# A minibinder on the helical face of a VapC toxin

The surface covered here is a stretch of helices and adjoining loops, where arginines, lysines and acidic residues surround a small hydrophobic patch. It belongs to a type II toxin-antitoxin system VapC family toxin from a Candidatus Bathyarchaeota archaeon, and a 71-residue minibinder meets it mainly through its second and fourth helices. All structures and binding outcomes below are computer predictions, not measurements.

Target: MDAMRLVDADILSYALFRKHDAHPYCWPLLQNAIHGRISVAIATVSMLEAYHALVEDYMVERDEAFRKLDALARSRRIKFLPMTIDIARKAIEVAKIHEVRSFDANLVASAETNGISVIMSNDKHVARLCRERGLILENPIPEEVTKKMRL

Starting binder: MTLYEALLNFEEDDYDTLFELIDADPEAFRVIKEAAPSLSPEKRRIAASFLYLAAGAYDGDDPEVRAFLRQ

Computed backbone of the complex, before any changes:
């Protein structure tokens, strides 16, 4: 079995928004996870962030965004990581040490607390944090697609 | 097992298998619509949610799909 991957909210939002240029590269992660082909974890806070992105950034109808995330949450093959006071305390320390925003720190703290060494994200700040914390960053999105997204 | 049979019989432990069947069937919407009169309200809502999630099986933006799922 491949190593478990913690999937960041940006990747989730791309996977759940069919019209996004990154969707063809991100959706297979969730699809394969539900099919039991790969091991994926998702922090529960990242589910909330993905809801916000779908509705507020991509203008997906609230009922559609809710139903997609609710269906995803019903999977027993995806490991959902709860927010705990111990993770919050670690995230605050990470945010202080590395001068990163709290949600990036929470992602890394969640990974470390749960013994996960691989994070999937397209965020350069998460990539830097992974390098500084000794975690592996994987970006499923080809560089040519990420350049188009920045435009 | 057919998608129709799965829709009639699934339990909480079967959610991933139900999703697999919906995701794999290009006619999943039609099958769900056919089964809907025989499903409890809760089962219809769950099947609808998996239909929304299954981006690879059909177009979730289809107006007919959206109209059906809002019922």
């Amino acid at each position: 079995m491949d190593a478990m991957r913690l999937v960041d909210a940006d990747i989730l939002s791309y996977a759940l928004f069919r019209k996004h240029d990154a969707h063809p590269y991100c959706w297979p992660l969730l699809q394969n996870a539900i099919h039991g082909r790969i091991s994926v974890a998702i922090a529960t806070v990242s589910m909330l962030e993905a809801y916000h992105a779908l509705v507020e950034d991509y203008m997906v109808e609230r009922d559609e965004a809710f139903r997609k995330l609710d269906a995803l949450a019903r999977s027993r093959r995806i490991k959902f990581l709860p927010m705990t006071i111990d993770i919050a305390r670690k995230a605050i320390e990470v945010a202080k040490i590395h001068e990163v925003r709290s949600f990036d720190a929470n992602l890394v703290a969640s990974a470390e607390t749960n013994g996960i060494s691989v994070i999937m994200s397209n965020d350069k700040h998460v990539a830097r944090l992974c390098r500084e914390r000794g975690l592996i960053l994987e970006n499923p999105i080809p560089e040519e697609v990420t350049k188009k997204m920045r435009l | 097992m057919t998608l129709y049979e799965a829709l009639l019989n699934f339990e909480e432990d079967d959610y991933d298998t139900l999703f697999e069947l919906i995701d794999a069937d290009p006619e999943a919407f039609r099958v769900i619509k056919e089964a809907a009169p025989s499903l409890s309200p809760e089962k219809r809502r769950i099947a609808a949610s998996f239909l929304y999630l299954a981006a690879g099986a059909y177009d979730g933006d289809d107006p007919e799909v959206r109209a059906f799922l809002r019922q």

Every swap is in the binder, and each trial is built on and compared with the working design, the best so far.

## The arginine-rich rim

Trial 1, E12P/S49N, is expected to enhance affinity. On helix 4, S49 only rests against target R67, whereas N49 also hydrogen-bonds to R67 and D70, as an amide that both donates and accepts can. On helix 2, P12 gives up a salt bridge to target R76. The new bonds plausibly outweigh that loss, though neither swap is tested alone. Both enter the working design.

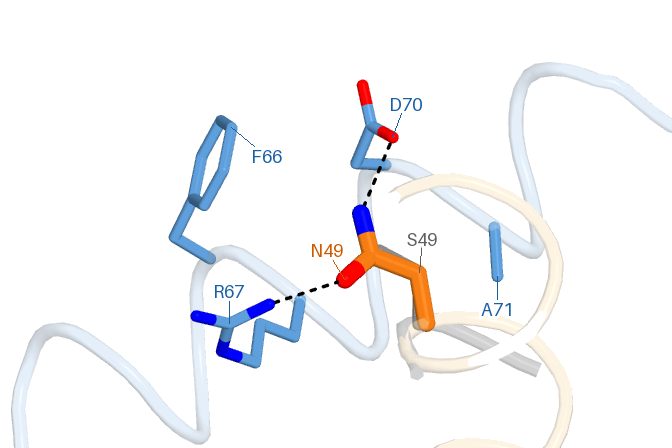
S49N beside target R67 and D70, with the old side chain gray, the new one orange and target residues blue. Throughout, dashed lines are the polar contacts of just the one model drawn; the description keeps to bonds found in a majority of the models.

With D16P/N49S in trial 2, predicted affinity decreases sharply. Binder D16, on helix 2, normally lies against target I34 and hydrogen-bonds to S75 and the backbone of R76 and R77. Proline cannot make those side-chain bonds, and S49 undoes the recent amide swap. The variant cannot be placed reliably, so these explanations remain inferences.

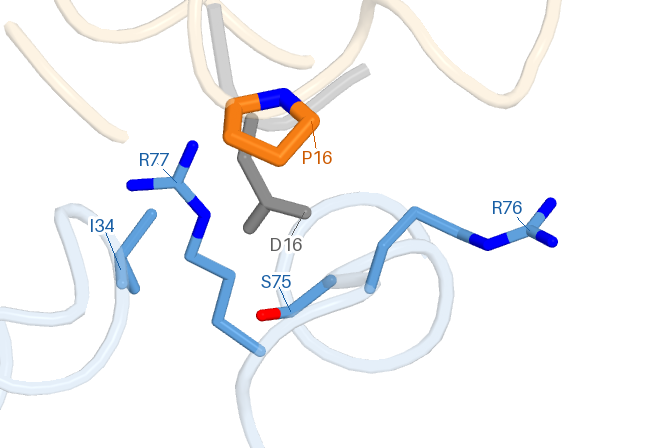
D16P near target I34, S75, R76 and R77.

Trial 3, Y15F/N49D/L69F, gives a much poorer predicted binder. F15 lacks the hydroxyl that probably bonds to target R74, D49 puts an acid near target D70, and F69 adds bulk where helix 5 meets target R67. With no dependable model of the complex, any of these could be responsible.

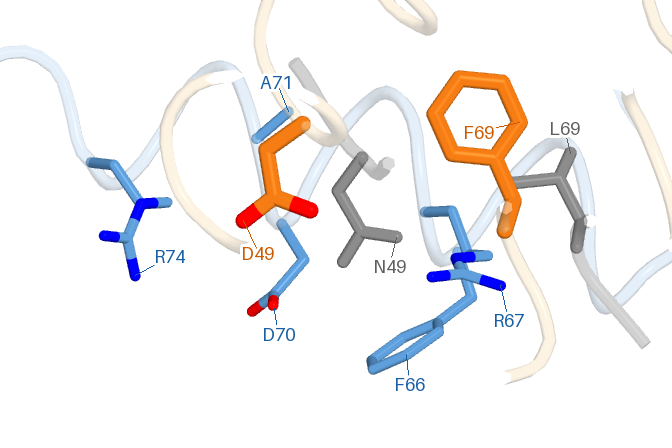
N49D and L69F with target R67, D70 and R74.

Trial 4, Y15L/G56I/D59Y, is expected to reduce affinity greatly. Leucine removes both the ring and the hydroxyl that binder Y15 offers target R74, while the other swaps enlarge loop residues that only brush target R18. Again the binding position is uncertain, and the working design stands.

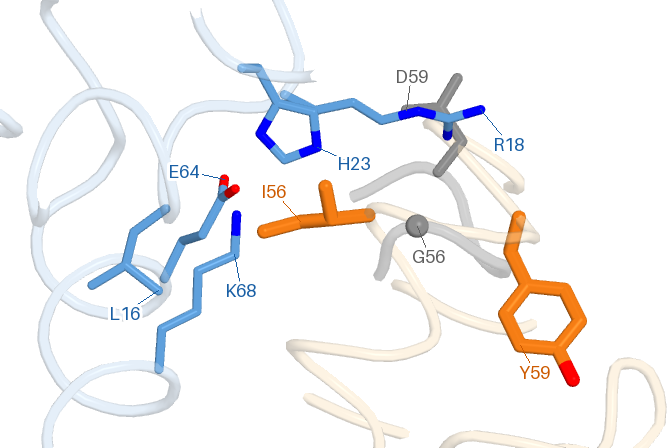
G56I and D59Y near target L16, R18 and E64, with the variant laid onto the earlier design's pose.

## The hydrophobic patch and its borders

F19V/F50Y/G56P, in trial 5, lowers predicted affinity steeply. Binder F19 spans target W27, I34 and H35, but the smaller valine reaches only I34. F50 sits against target A71 and R74, while Y50 makes only glancing contacts, and P56 remains marginal at R18. Binder Y15 also loses its bond to R74. Looser hydrophobic packing is a likely cause.

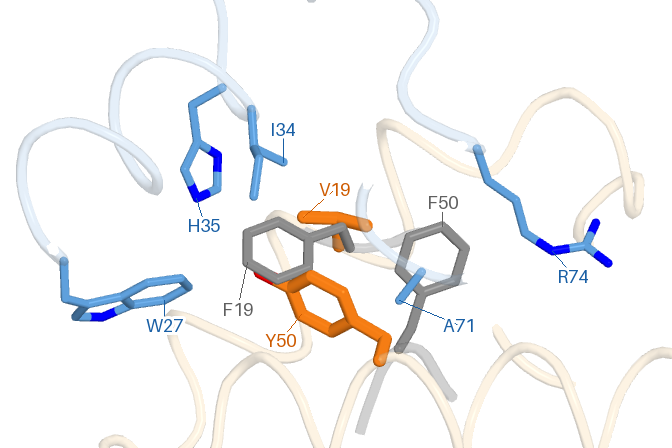
F19V and F50Y with target W27, I34, H35, A71 and R74.

Trial 6 introduces D23E/F50H/Y58V, and the result is a far poorer predicted binder. Glutamate lengthens a helix 2 side chain that already hydrogen-bonds to target Q31 and H35, histidine brings polarity to A71, and valine shortens a loop residue near R18. No trustworthy arrangement emerges to distinguish these effects.

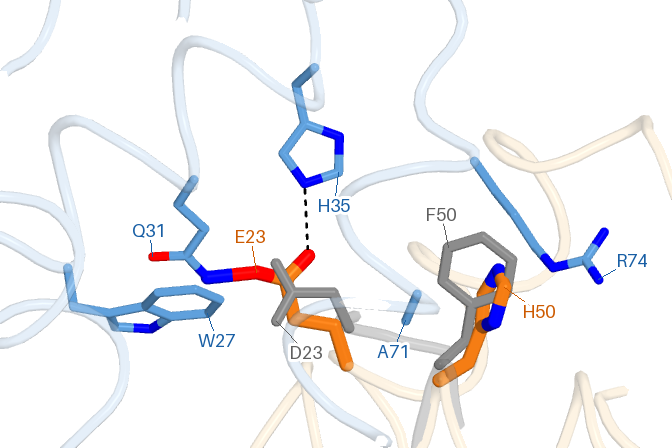
D23E and F50H with target Q31, H35, A71 and R74.

In trial 7, D13N/F50L is expected to reduce affinity substantially. Asparagine removes the charge behind a salt bridge to target R76. Leucine stays hydrophobic but lacks a flat ring to lay against target A71 and R74. Either loss could matter, as the docking is too uncertain to interpret.

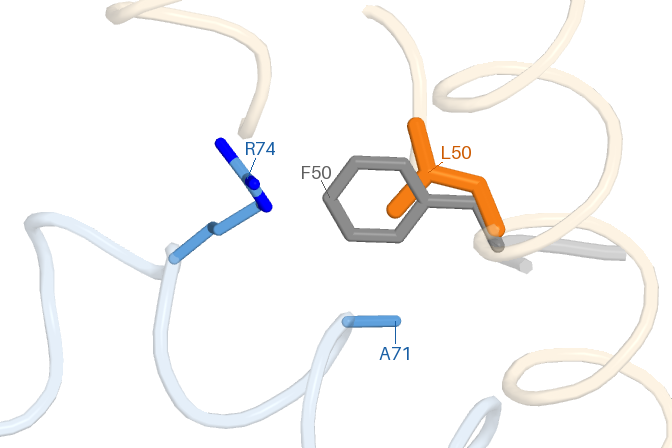
F50L beside target A71 and R74.

Trial 8 combines D16P/T17E/F50L, and predicted affinity falls a long way. P16 retains contact with target R77 but none of the aspartate's hydrogen bonds, E17 finds no lasting partner, and L50 only grazes A71. Binder E20 also loses its salt bridge to R77, and D23 its bond to H35, suggesting that helix 2 sits differently. The working design still carries only E12P/S49N.

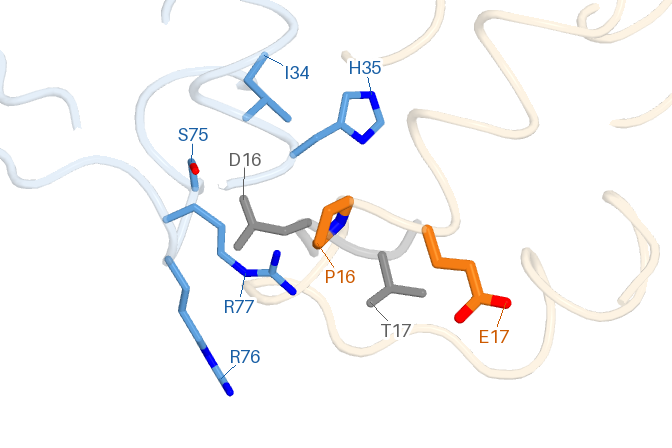
D16P and T17E near target I34, H35, S75, R76 and R77.

## The R18 loop and the R67 flank

Trial 9, D13E/A48V/Y58I, yields a better predicted binder. V48 comes just within reach of target R67, and the backbone of I58 hydrogen-bonds to target R18, which Y58 only skims in the working design. Meanwhile, position 13 loses its salt bridge to R76, and binder L69 its backbone bond to R67. These mixed changes do not clearly explain the gain. All three swaps are carried forward.

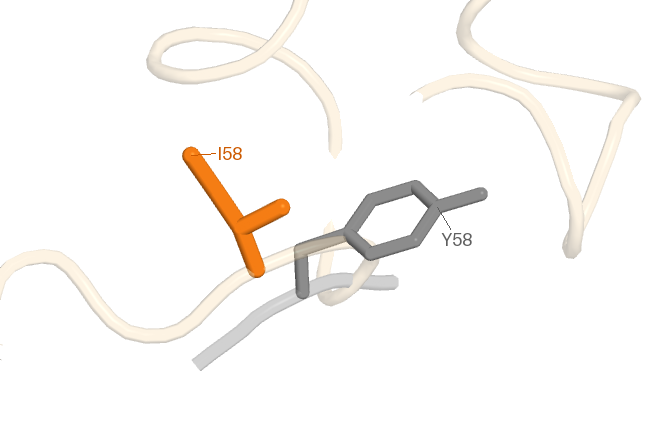
Y58I, with no target residue close enough to be drawn.

With R45E/A55G/L69A in trial 10, predicted affinity increases. Binder R45 has no stable partner, but E45 forms a salt bridge with target R67, replacing a like charge with a complementary one. G55 gains a backbone bond to R18, perhaps through added flexibility, and A69 trades leucine's packing against R67 for a backbone bond. Binder V48 settles against R67, and binder R70 pairs with target E61. The swaps share the credit and join the working design.

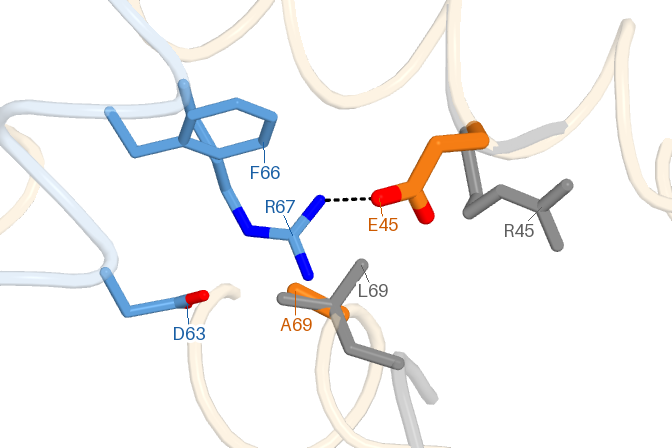
L69A and R45E near target D63, F66 and R67.

Trial 11, N49S/A69I/R70K, is expected to reduce affinity markedly. S49 still touches target R67 but loses the hydrogen bonds to it and D70. The bulkier I69 loses the backbone bond to R67, and K70, although still positive, does not keep the salt bridge to target E61. Together, these losses probably loosen this flank.

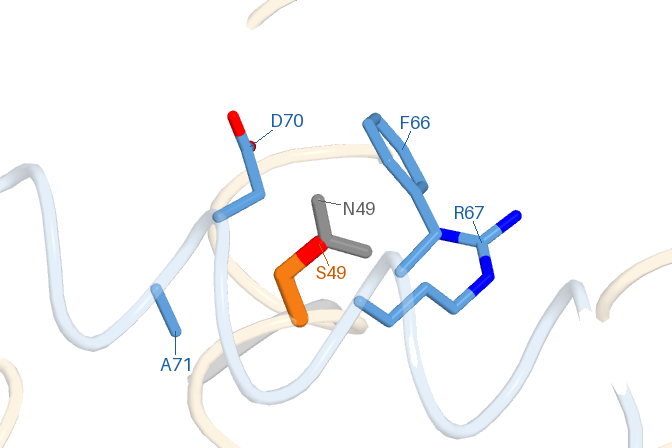
N49S beside target F66, R67, D70 and A71.

E20Q/N49H/Y52W makes trial 12 a much poorer predicted binder. H49 preserves the bonds to target R67 and D70 and adds contact with F66 and A71, while W52 adds K68 to the tyrosine's contacts with E64 and R67. However, neutral Q20 exchanges the R77 salt bridge for a bond to the H35 backbone, and binder E45 and V48 disengage from R67. The extra contact apparently cannot repay the lost charge pairs.

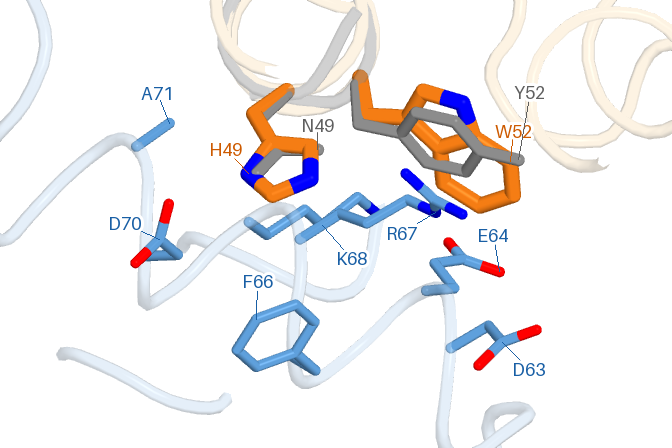
N49H and Y52W with target E64, F66, R67, K68 and D70.

## The S75 loop and the neighboring patch

In trial 13, D16F/I46D/N49V causes a large decrease in predicted affinity. Hydrophobic side chains replace two hydrogen-bonding ones, at the target's S75 loop and at R67 and D70. D46 could in principle pair with target R74, but removes the isoleucine that lies along it. The model settles on no credible complex, leaving the cause open.

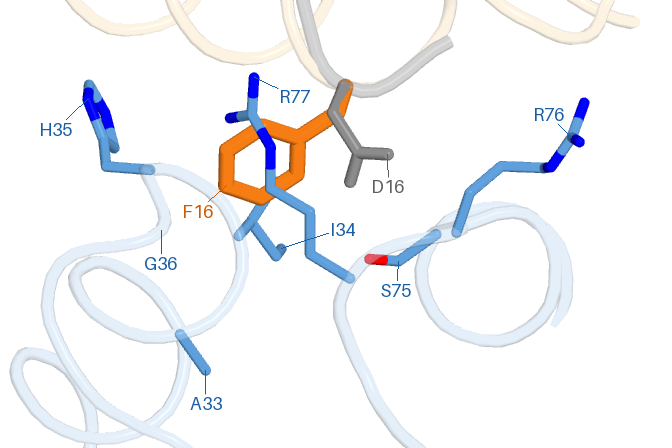
D16F near target I34, S75, R76 and R77, with the variant laid onto the earlier design's pose.

Trial 14, D16V/G60K/D61N, is expected to reduce affinity. V16 loses the bonds to target S75 and R76 and only skims its neighbors. In the binder's loop, K60 makes faint contact with target E64 and K68, and N61 gives up the salt bridge to target K19. Binder Y15, E20 and F50 also lose interactions with R74 or R77, so the effect seems to spread.

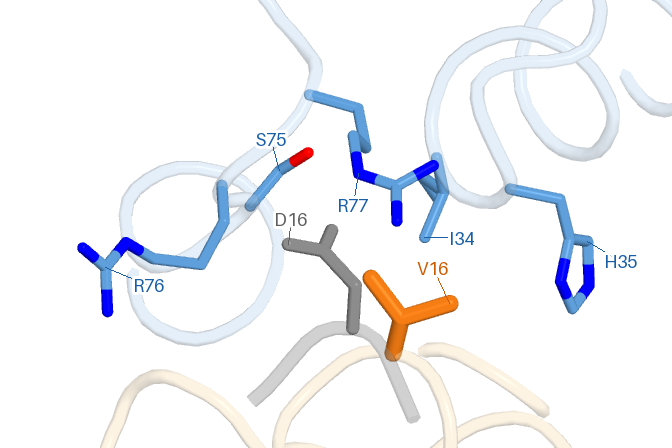
D16V with target I34, H35, S75, R76 and R77.

Predicted affinity decreases with I46L/V48L/F50M in trial 15. The leucines maintain contact with target R74 and R67, respectively, but flexible M50 leaves R74 and scarcely reaches A71. Binder A69 and R70 also lose their polar links. Hydrophobic character alone appears insufficient here, and shape probably matters too.

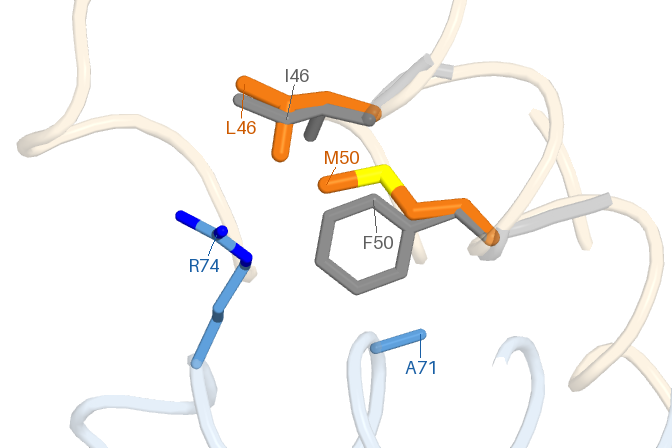
F50M and I46L beside target A71 and R74.

Trial 16, F19Q/I58A, produces a far poorer predicted binder. Polar Q19 keeps contact with target H35 but leaves W27 and I34, and A58 loses a faint contact with R18. Binder L53 now reaches I34, evidently without compensating. As with V19, losing the ring over W27 is a plausible cause.

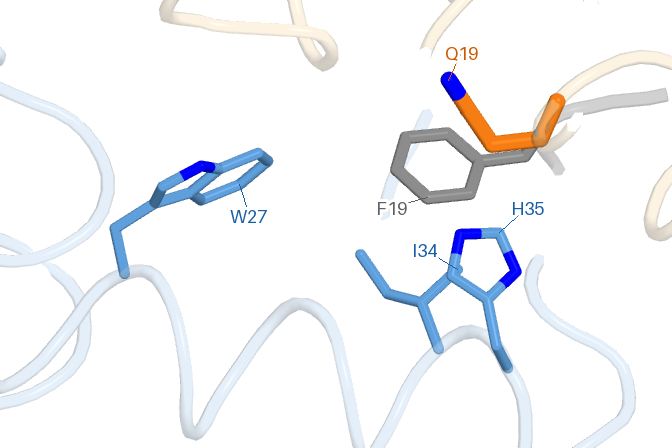
F19Q with target W27, I34 and H35.

## The interface as a whole

The best design is that of trial 10, carrying E12P/D13E/R45E/A48V/S49N/A55G/Y58I/L69A. It is a far better predicted binder than the start, and its interface is modelled with confidence.

Final binder: MTLYEALLNFEPEDYDTLFELIDADPEAFRVIKEAAPSLSPEKREIAVNFLYLAGGAIDGDDPEVRAFARQ

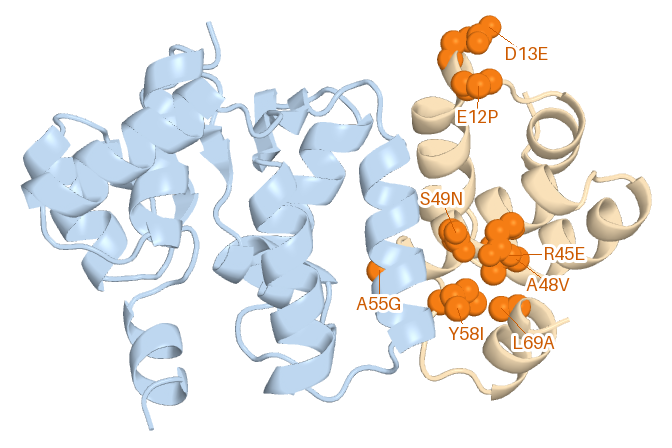
The whole final complex, with the target pale blue, the binder pale orange and side chains that differ from the start as orange spheres.

Because swaps always come in groups, preferences at single positions are inferred. The predictions favor a hydrophobic center, with binder F19 over target W27, I34 and H35, F50 against A71 and R74, and L53 beside W27, A71 and L72. Binder Y15 and I46 flank target R74, and Y52 covers E64 and R67.

Around that center, they favor well-matched polar groups: a short acid at binder position 16 for the S75 loop, D23 for Q31 and H35, and an amide at 49 for R67 and D70. Binder E20, E45, D61 and R70 complement target R77, R67, K19 and E61, respectively. Small residues at 55 and 69 accompany backbone bonds to R18 and R67, while the starting salt bridges to R76 appear dispensable.

The predictions argue against replacing either central phenylalanine, putting proline or a hydrophobic residue at 16, or adding bulk around R67 at the expense of charge pairing.